Biochemist: A methionine lies amid the binding site of our target, a PqqD family protein, facing a helical minibinder.

The target is MKYTKEQIEEWKRKHGDLFEITVEGKGCILHRPTRQDLSYVSVLKDPIKMSETMLNQLWVVGDEEIKTDDSLFLAAIQKMQEVLEVKEAEIKKL

The starting binder is PSEEEDKLLEELLEKYRKVKSLVKKIEKKYGKNDPKFISALLLYQAFSFHLQAFIFDFQEGEFNEELYKLADESADIALEFAEKVLKEN

Predicted complex (target, then binder):
Amino acid sequence: MKYTKEQIEEWKRKHGDLFEITVEGKGCILHRPTRQDLSYVSVLKDPIKMSETMLNQLWVVGDEEIKTDDSLFLAAIQKMQEVLEVKEAEIKKL
Amino acid sequence: PSEEEDKLLEELLEKYRKVKSLVKKIEKKYGKNDPKFISALLLYQAFSFHLQAFIFDFQEGEFNEELYKLADESADIALEFAEKVLKEN
């Protein structure tokens, strides 16, 4: 484990729920988007800019190569989408 | 939310399910490195982000018309692209 339990708990206090992405032996920890993150991204028109910006907005810690290497970046945003997938059960606050 | 507003959300969710399904088919057909898949994925993700912003407000009791339009427009763009890619085999 790259990080101490104390580091993870501090990041959870600051950001809420965390999730980890691993791509070809590289890793990072992201937080779930806030409403502010979604608003910030929503002003952008270019889809690749939106994905890049969201990855940066959610970034807590990790291997920076994930953000700069095109192959790692594309794999990361696909995994980011899988984790952030809209879940219909959570939408119905009935 | 009104009955009409609930229906509009359900229609967006239908589009979301359809886009997701089509993007998965494109991935299986062309692979993760193919430009057709990458483009479909990025359009799907843009739609997903707009949809999430709209849903966040909807769950707070607000029908945000600007975010609704962004989500609906991005849904149509993602659907059109994905359908075109699968049609062109």

Structural biologist: That is target M50, covered by the binder's second helix. All structures and binding effects here are computed, not measured.

Biochemist: What does L42H do to the binder?

Structural biologist: It is computed to be strongly unfavorable. The leucine rests against target I48 and I77, while the histidine variant cannot be placed reliably. A polar ring probably suits these greasy neighbors poorly.

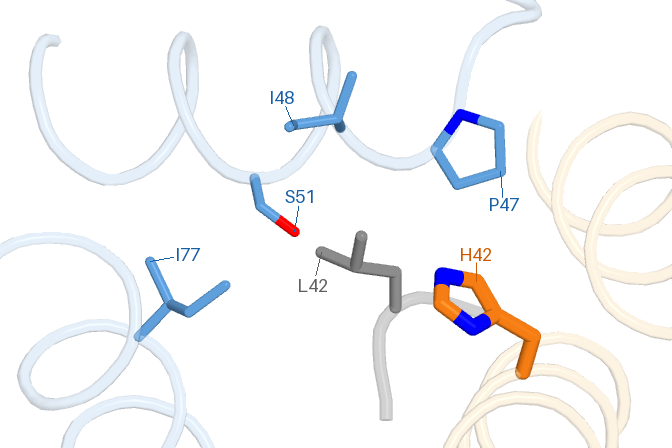
L42H laid onto the earlier design's pose, near target P47, I48, S51 and I77, with the old side chain gray, the new orange and target residues blue. The close-ups each come from a single predicted structure, whose polar contacts are dashed; the text counts only contacts that most of the models share.

Biochemist: And F56E?

Structural biologist: Predicted affinity is much lower. The phenylalanine lies against target R35. Glutamate touches R35 and target L38 but forms no salt bridge, so it may bring a charge to the interface without compensation.

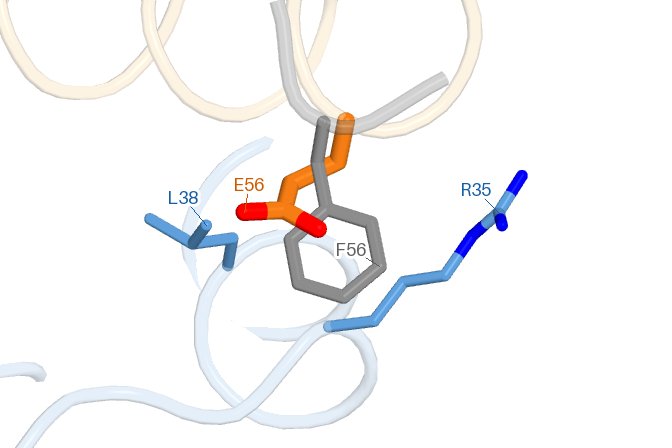
F56E beside target R35 and L38.

Biochemist: What about L42M/F49L?

Structural biologist: It comes out far behind in the prediction. Methionine keeps target I48 and I77, while the smaller residue at 49 holds target M50 and M54 but loses V41. Poorer filling is plausible, though either edit could be responsible.

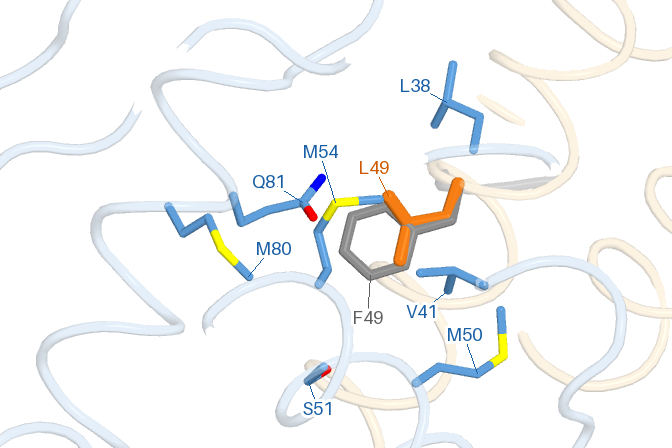
F49L with target V41, M50, M54 and their neighbors.

Biochemist: How does K32S/S48T fare?

Structural biologist: It is expected to be a stronger binder and becomes the baseline. The loop lysine only grazes target Q78, whereas S32 hydrogen-bonds to it through its backbone. On the second helix, T48 keeps serine's hydrogen bond to target Q81 and, with its extra methyl, meets target L84. Either edit, or both, may help.

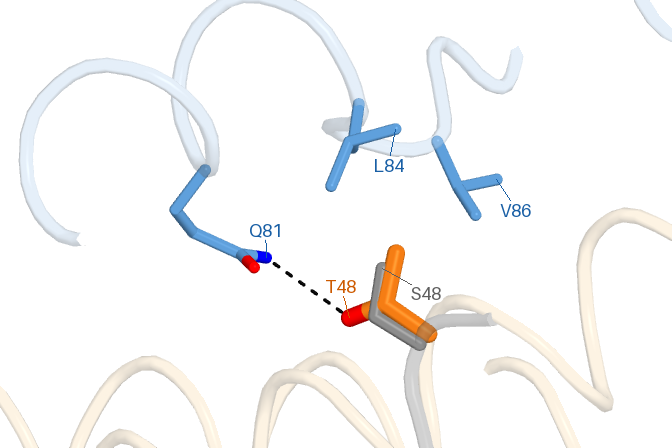
S48T near target Q81, L84 and V86.

Biochemist: From that baseline, P1N/F56E?

Structural biologist: The pair is predicted to be harmful. Neither residue at the binder's tip has a lasting target contact. At 56, glutamate keeps target L38 but loses R35, which pairs with binder E60 instead. Given its earlier result, F56E is the likelier cause.

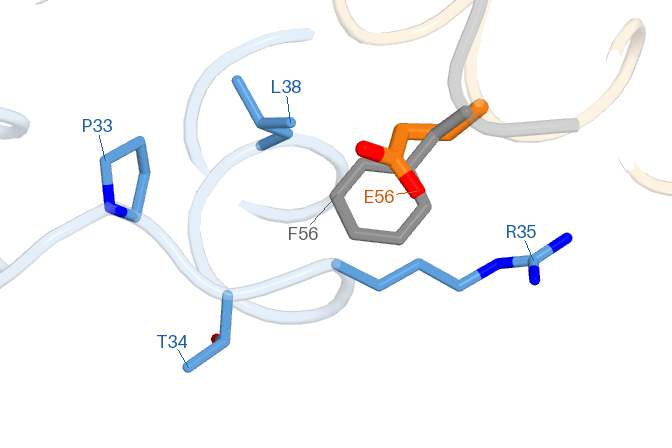
F56E with target P33, T34, R35 and L38.

Biochemist: And I38R/A46I?

Structural biologist: Predicted affinity is lower. Position 38 still meets target L74, and 46 still meets target P47 and M50. A charge beside leucine or crowding at the alanine's site could be the cost, but the edits aren't separated.

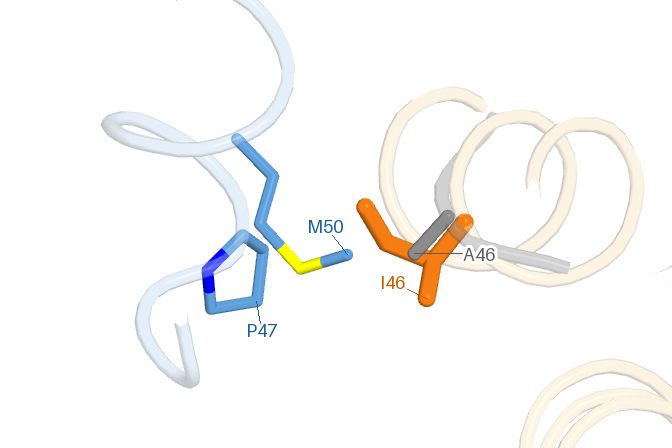
A46I against target P47 and M50.

Biochemist: What happens with E27K/L51P?

Structural biologist: It is expected to be a much weaker binder. Position 27, on the first helix, only brushes target Q78 either way. Proline gives up the leucine's contact with target V86 and probably distorts the second helix midway, making it my suspect.

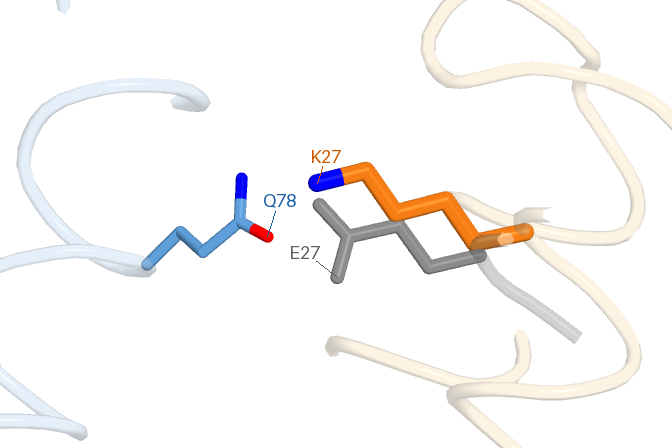
E27K near target Q78.

Biochemist: What about F56P?

Structural biologist: That is predicted to be harmless, though no gain. Proline loses target L38 but stays against R35 and adds a backbone hydrogen bond to it. Binder E60 also pairs with that arginine. An aromatic ring seems dispensable here.

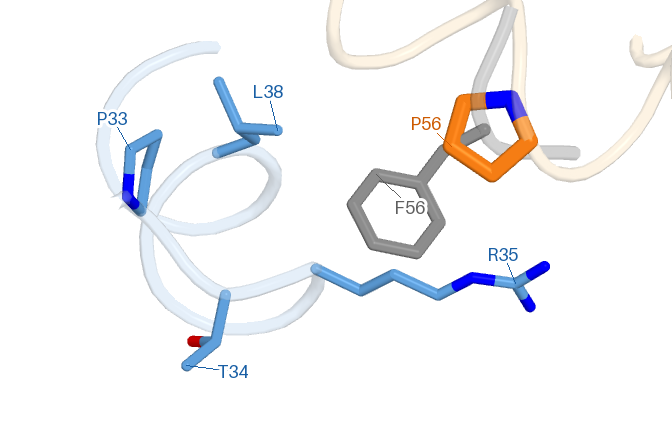
F56P with target P33, T34, R35 and L38.

Biochemist: And L41F?

Structural biologist: The prediction is essentially level. The ring keeps target Q78 and Q81 and reaches I77, but binder L42 loses I77, so the contact may simply change hands.

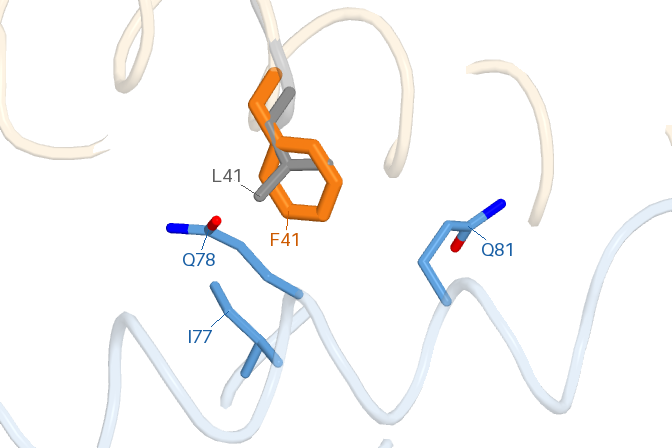
L41F beside target I77, Q78 and Q81.

Biochemist: How about E60R/G61S?

Structural biologist: Predicted affinity hardly moves. These positions, where the second helix ends, make no persistent target contact before or after, which probably explains why even a charge reversal is tolerated.

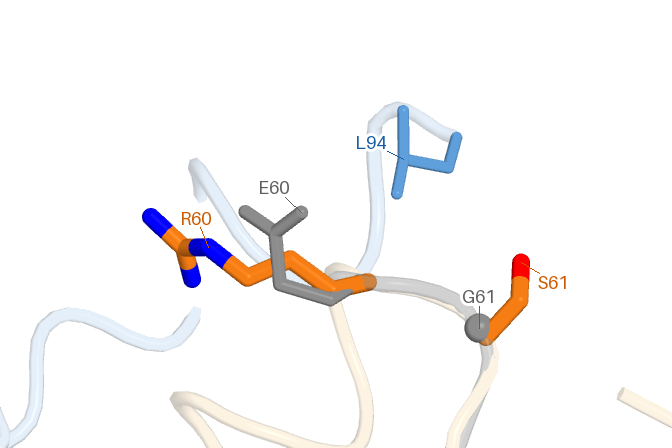
E60R/G61S, with target L94 shown.

Biochemist: What does L42Q do?

Structural biologist: It comes out behind in the prediction. Glutamine touches target I48 and I77 just as leucine does, but sets a polar amide against hydrocarbon. As with histidine, shedding water there probably goes unrewarded.

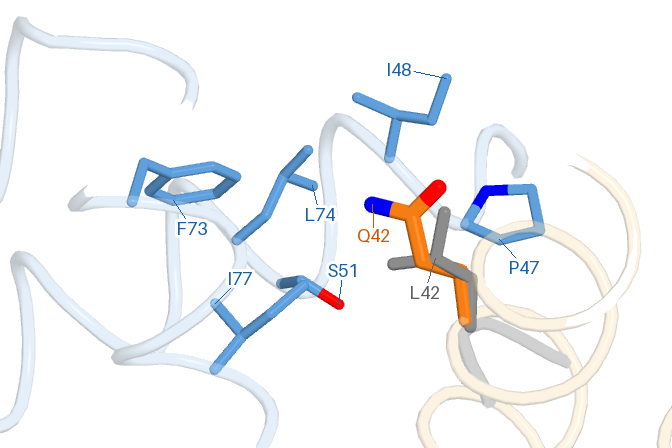
L42Q among target P47, I48, S51, F73, L74 and I77.

Biochemist: And D6E/E60L?

Structural biologist: It is computed to be neutral. The first helix loses its salt bridge from D6 to target K93, and position 60 stays clear of the target. That salt bridge appears to matter little.

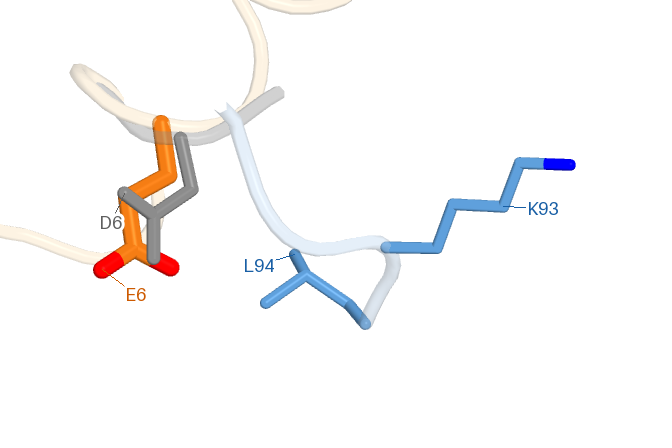
D6E near target K93 and L94.

Biochemist: What about Q52V?

Structural biologist: Predicted affinity is about the same. Glutamine touches target L38 and V86 and hydrogen-bonds to the backbone of target L84. Valine retains only L38, so the rest seems expendable.

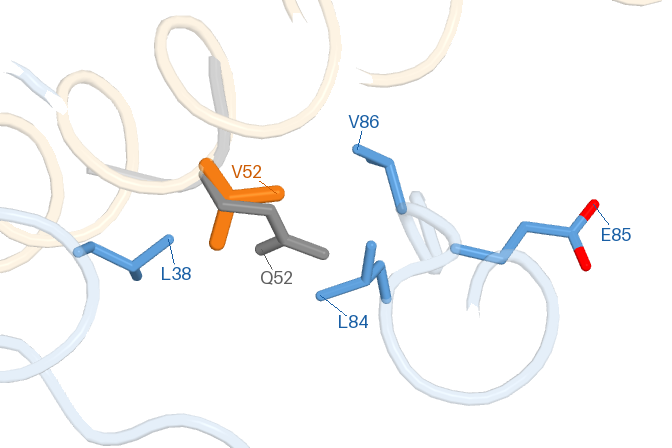
Q52V with target L38, L84, E85 and V86.

Biochemist: And Q52Y?

Structural biologist: That is computed to be unfavorable. Tyrosine keeps glutamine's contacts, leans on target L84 and adds a hydrogen bond to target E85's backbone. Those gains don't explain the result, though its bulk may disturb neighbors, since binder I55 loses target V86.

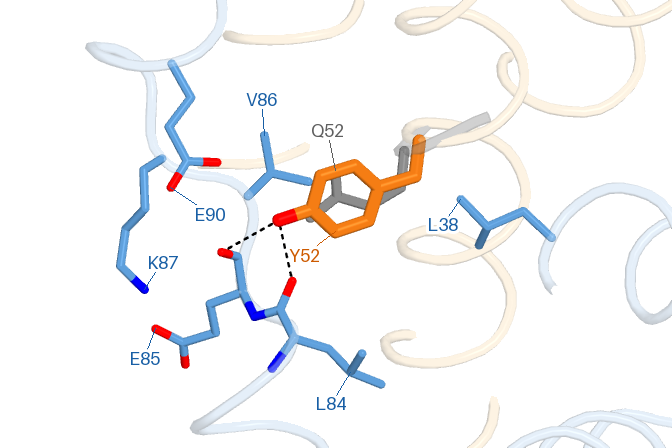
Q52Y with target L38, L84, E85, V86, K87 and E90.

Biochemist: How does I38E/Y44D fare?

Structural biologist: It is predicted to be very harmful. Glutamate replaces a hydrophobic partner of target L74, and the short aspartate scarcely reaches target Q81, where the tyrosine rests. Added charge and lost packing could both contribute.

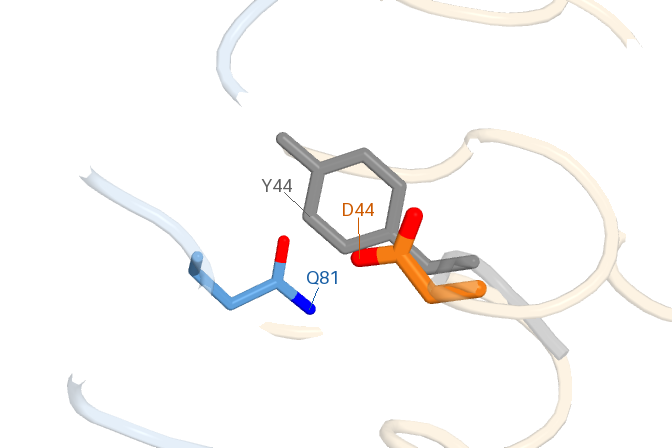
Y44D beside target Q81.

Biochemist: And D6E/L43W?

Structural biologist: It is neither ahead nor behind in the prediction. The salt bridge to target K93 goes again, and tryptophan touches target P47 as leucine does, its extra bulk finding no new partner.

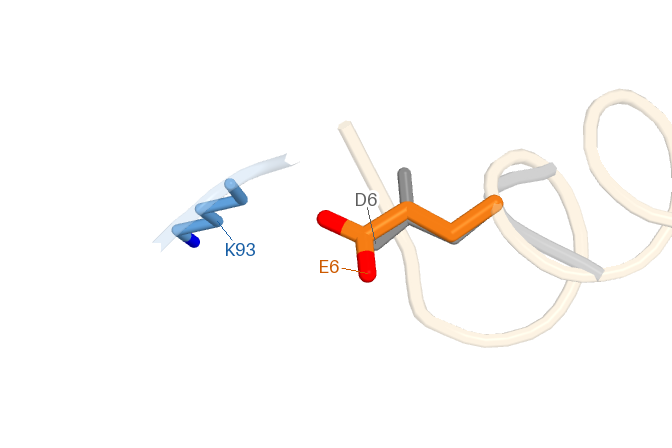
D6E near target K93.

Biochemist: What about H50F?

Structural biologist: The edit is predicted to be harmless, with no clear benefit. Either ring lies against target S42 and M50, suggesting that shape matters more here than histidine's polarity.

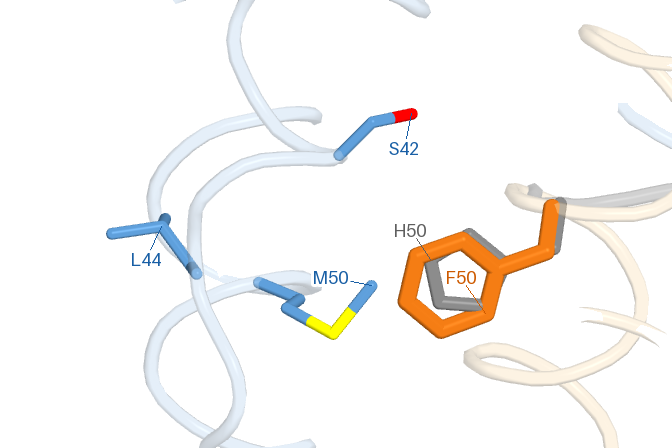
H50F with target S42, L44 and M50.

Biochemist: And D6Y/L67F?

Structural biologist: Predicted affinity is practically unchanged. Tyrosine touches target K93 without the salt bridge. On the third helix, L67 just skims target R35 and S42, while F67 settles against target R35 and S39, for no evident net gain.

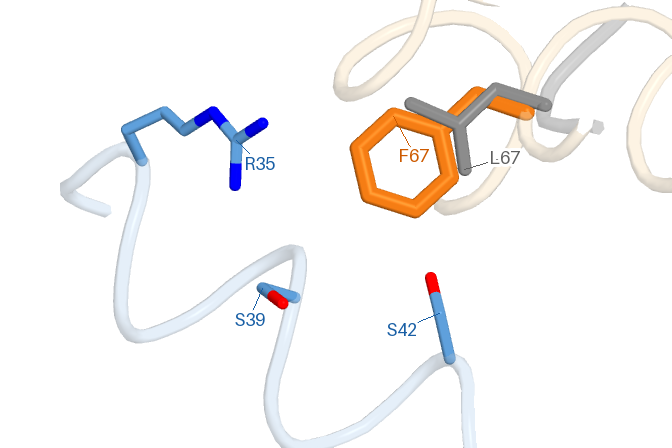
L67F near target R35, S39 and S42.

Biochemist: What does L42F do?

Structural biologist: It comes out ahead in the prediction and becomes the baseline. Leucine meets target I48 and I77. Phenylalanine gives up I77, keeps I48 and reaches target P47, S51, F73 and L74. A large nonpolar ring probably fills this mostly hydrophobic pocket better, without the polarity of histidine or glutamine.

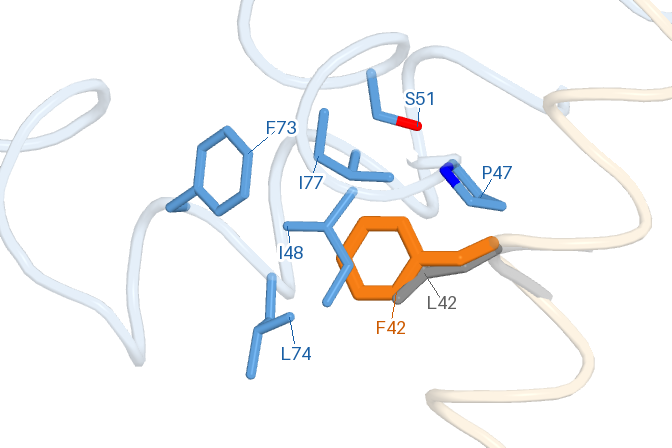
L42F among target P47, I48, S51, F73, L74 and I77.

Biochemist: Which design is best overall?

Structural biologist: The one carrying K32S/S48T/L42F. Its predicted affinity is much higher than the start's, and its interface is modelled with confidence.

Its sequence is PSEEEDKLLEELLEKYRKVKSLVKKIEKKYGSNDPKFISALFLYQAFTFHLQAFIFDFQEGEFNEELYKLADESADIALEFAEKVLKEN

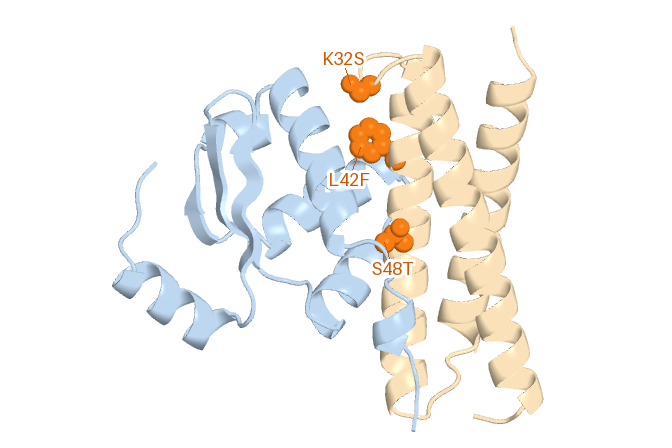
The final complex, target pale blue and binder pale orange, with side chains that differ from the start as orange spheres.

Biochemist: So what does this target want from a binder?

Structural biologist: The predictions favor an unbroken second helix with a nonpolar core. Binder position 42 gives the clearest lesson, preferring phenylalanine beside target I48, F73 and L74. Paired edits suggest, less firmly, keeping F49 over target V41, M50 and M54, a small A46, hydrophobic I38 and L51, and aromatic Y44.

Among polar contacts, the binder's S32 and T48 are favored together, hydrogen-bonding to target Q78 and Q81. Binder Q45 bonds to target S51 and Q81, and the binder's R17, K20 and D57 pair with target E88, E85 and R35, though no edit probes them. Binder positions 6, 41, 43, 50, 60, 61 and 67 tolerate the replacements tried.

The predictions disfavor polar side chains at binder position 42, glutamate at 56 and tyrosine at 52. They probably also disfavor proline at 51 and charge at 38 or 44, although those edits appear only in pairs.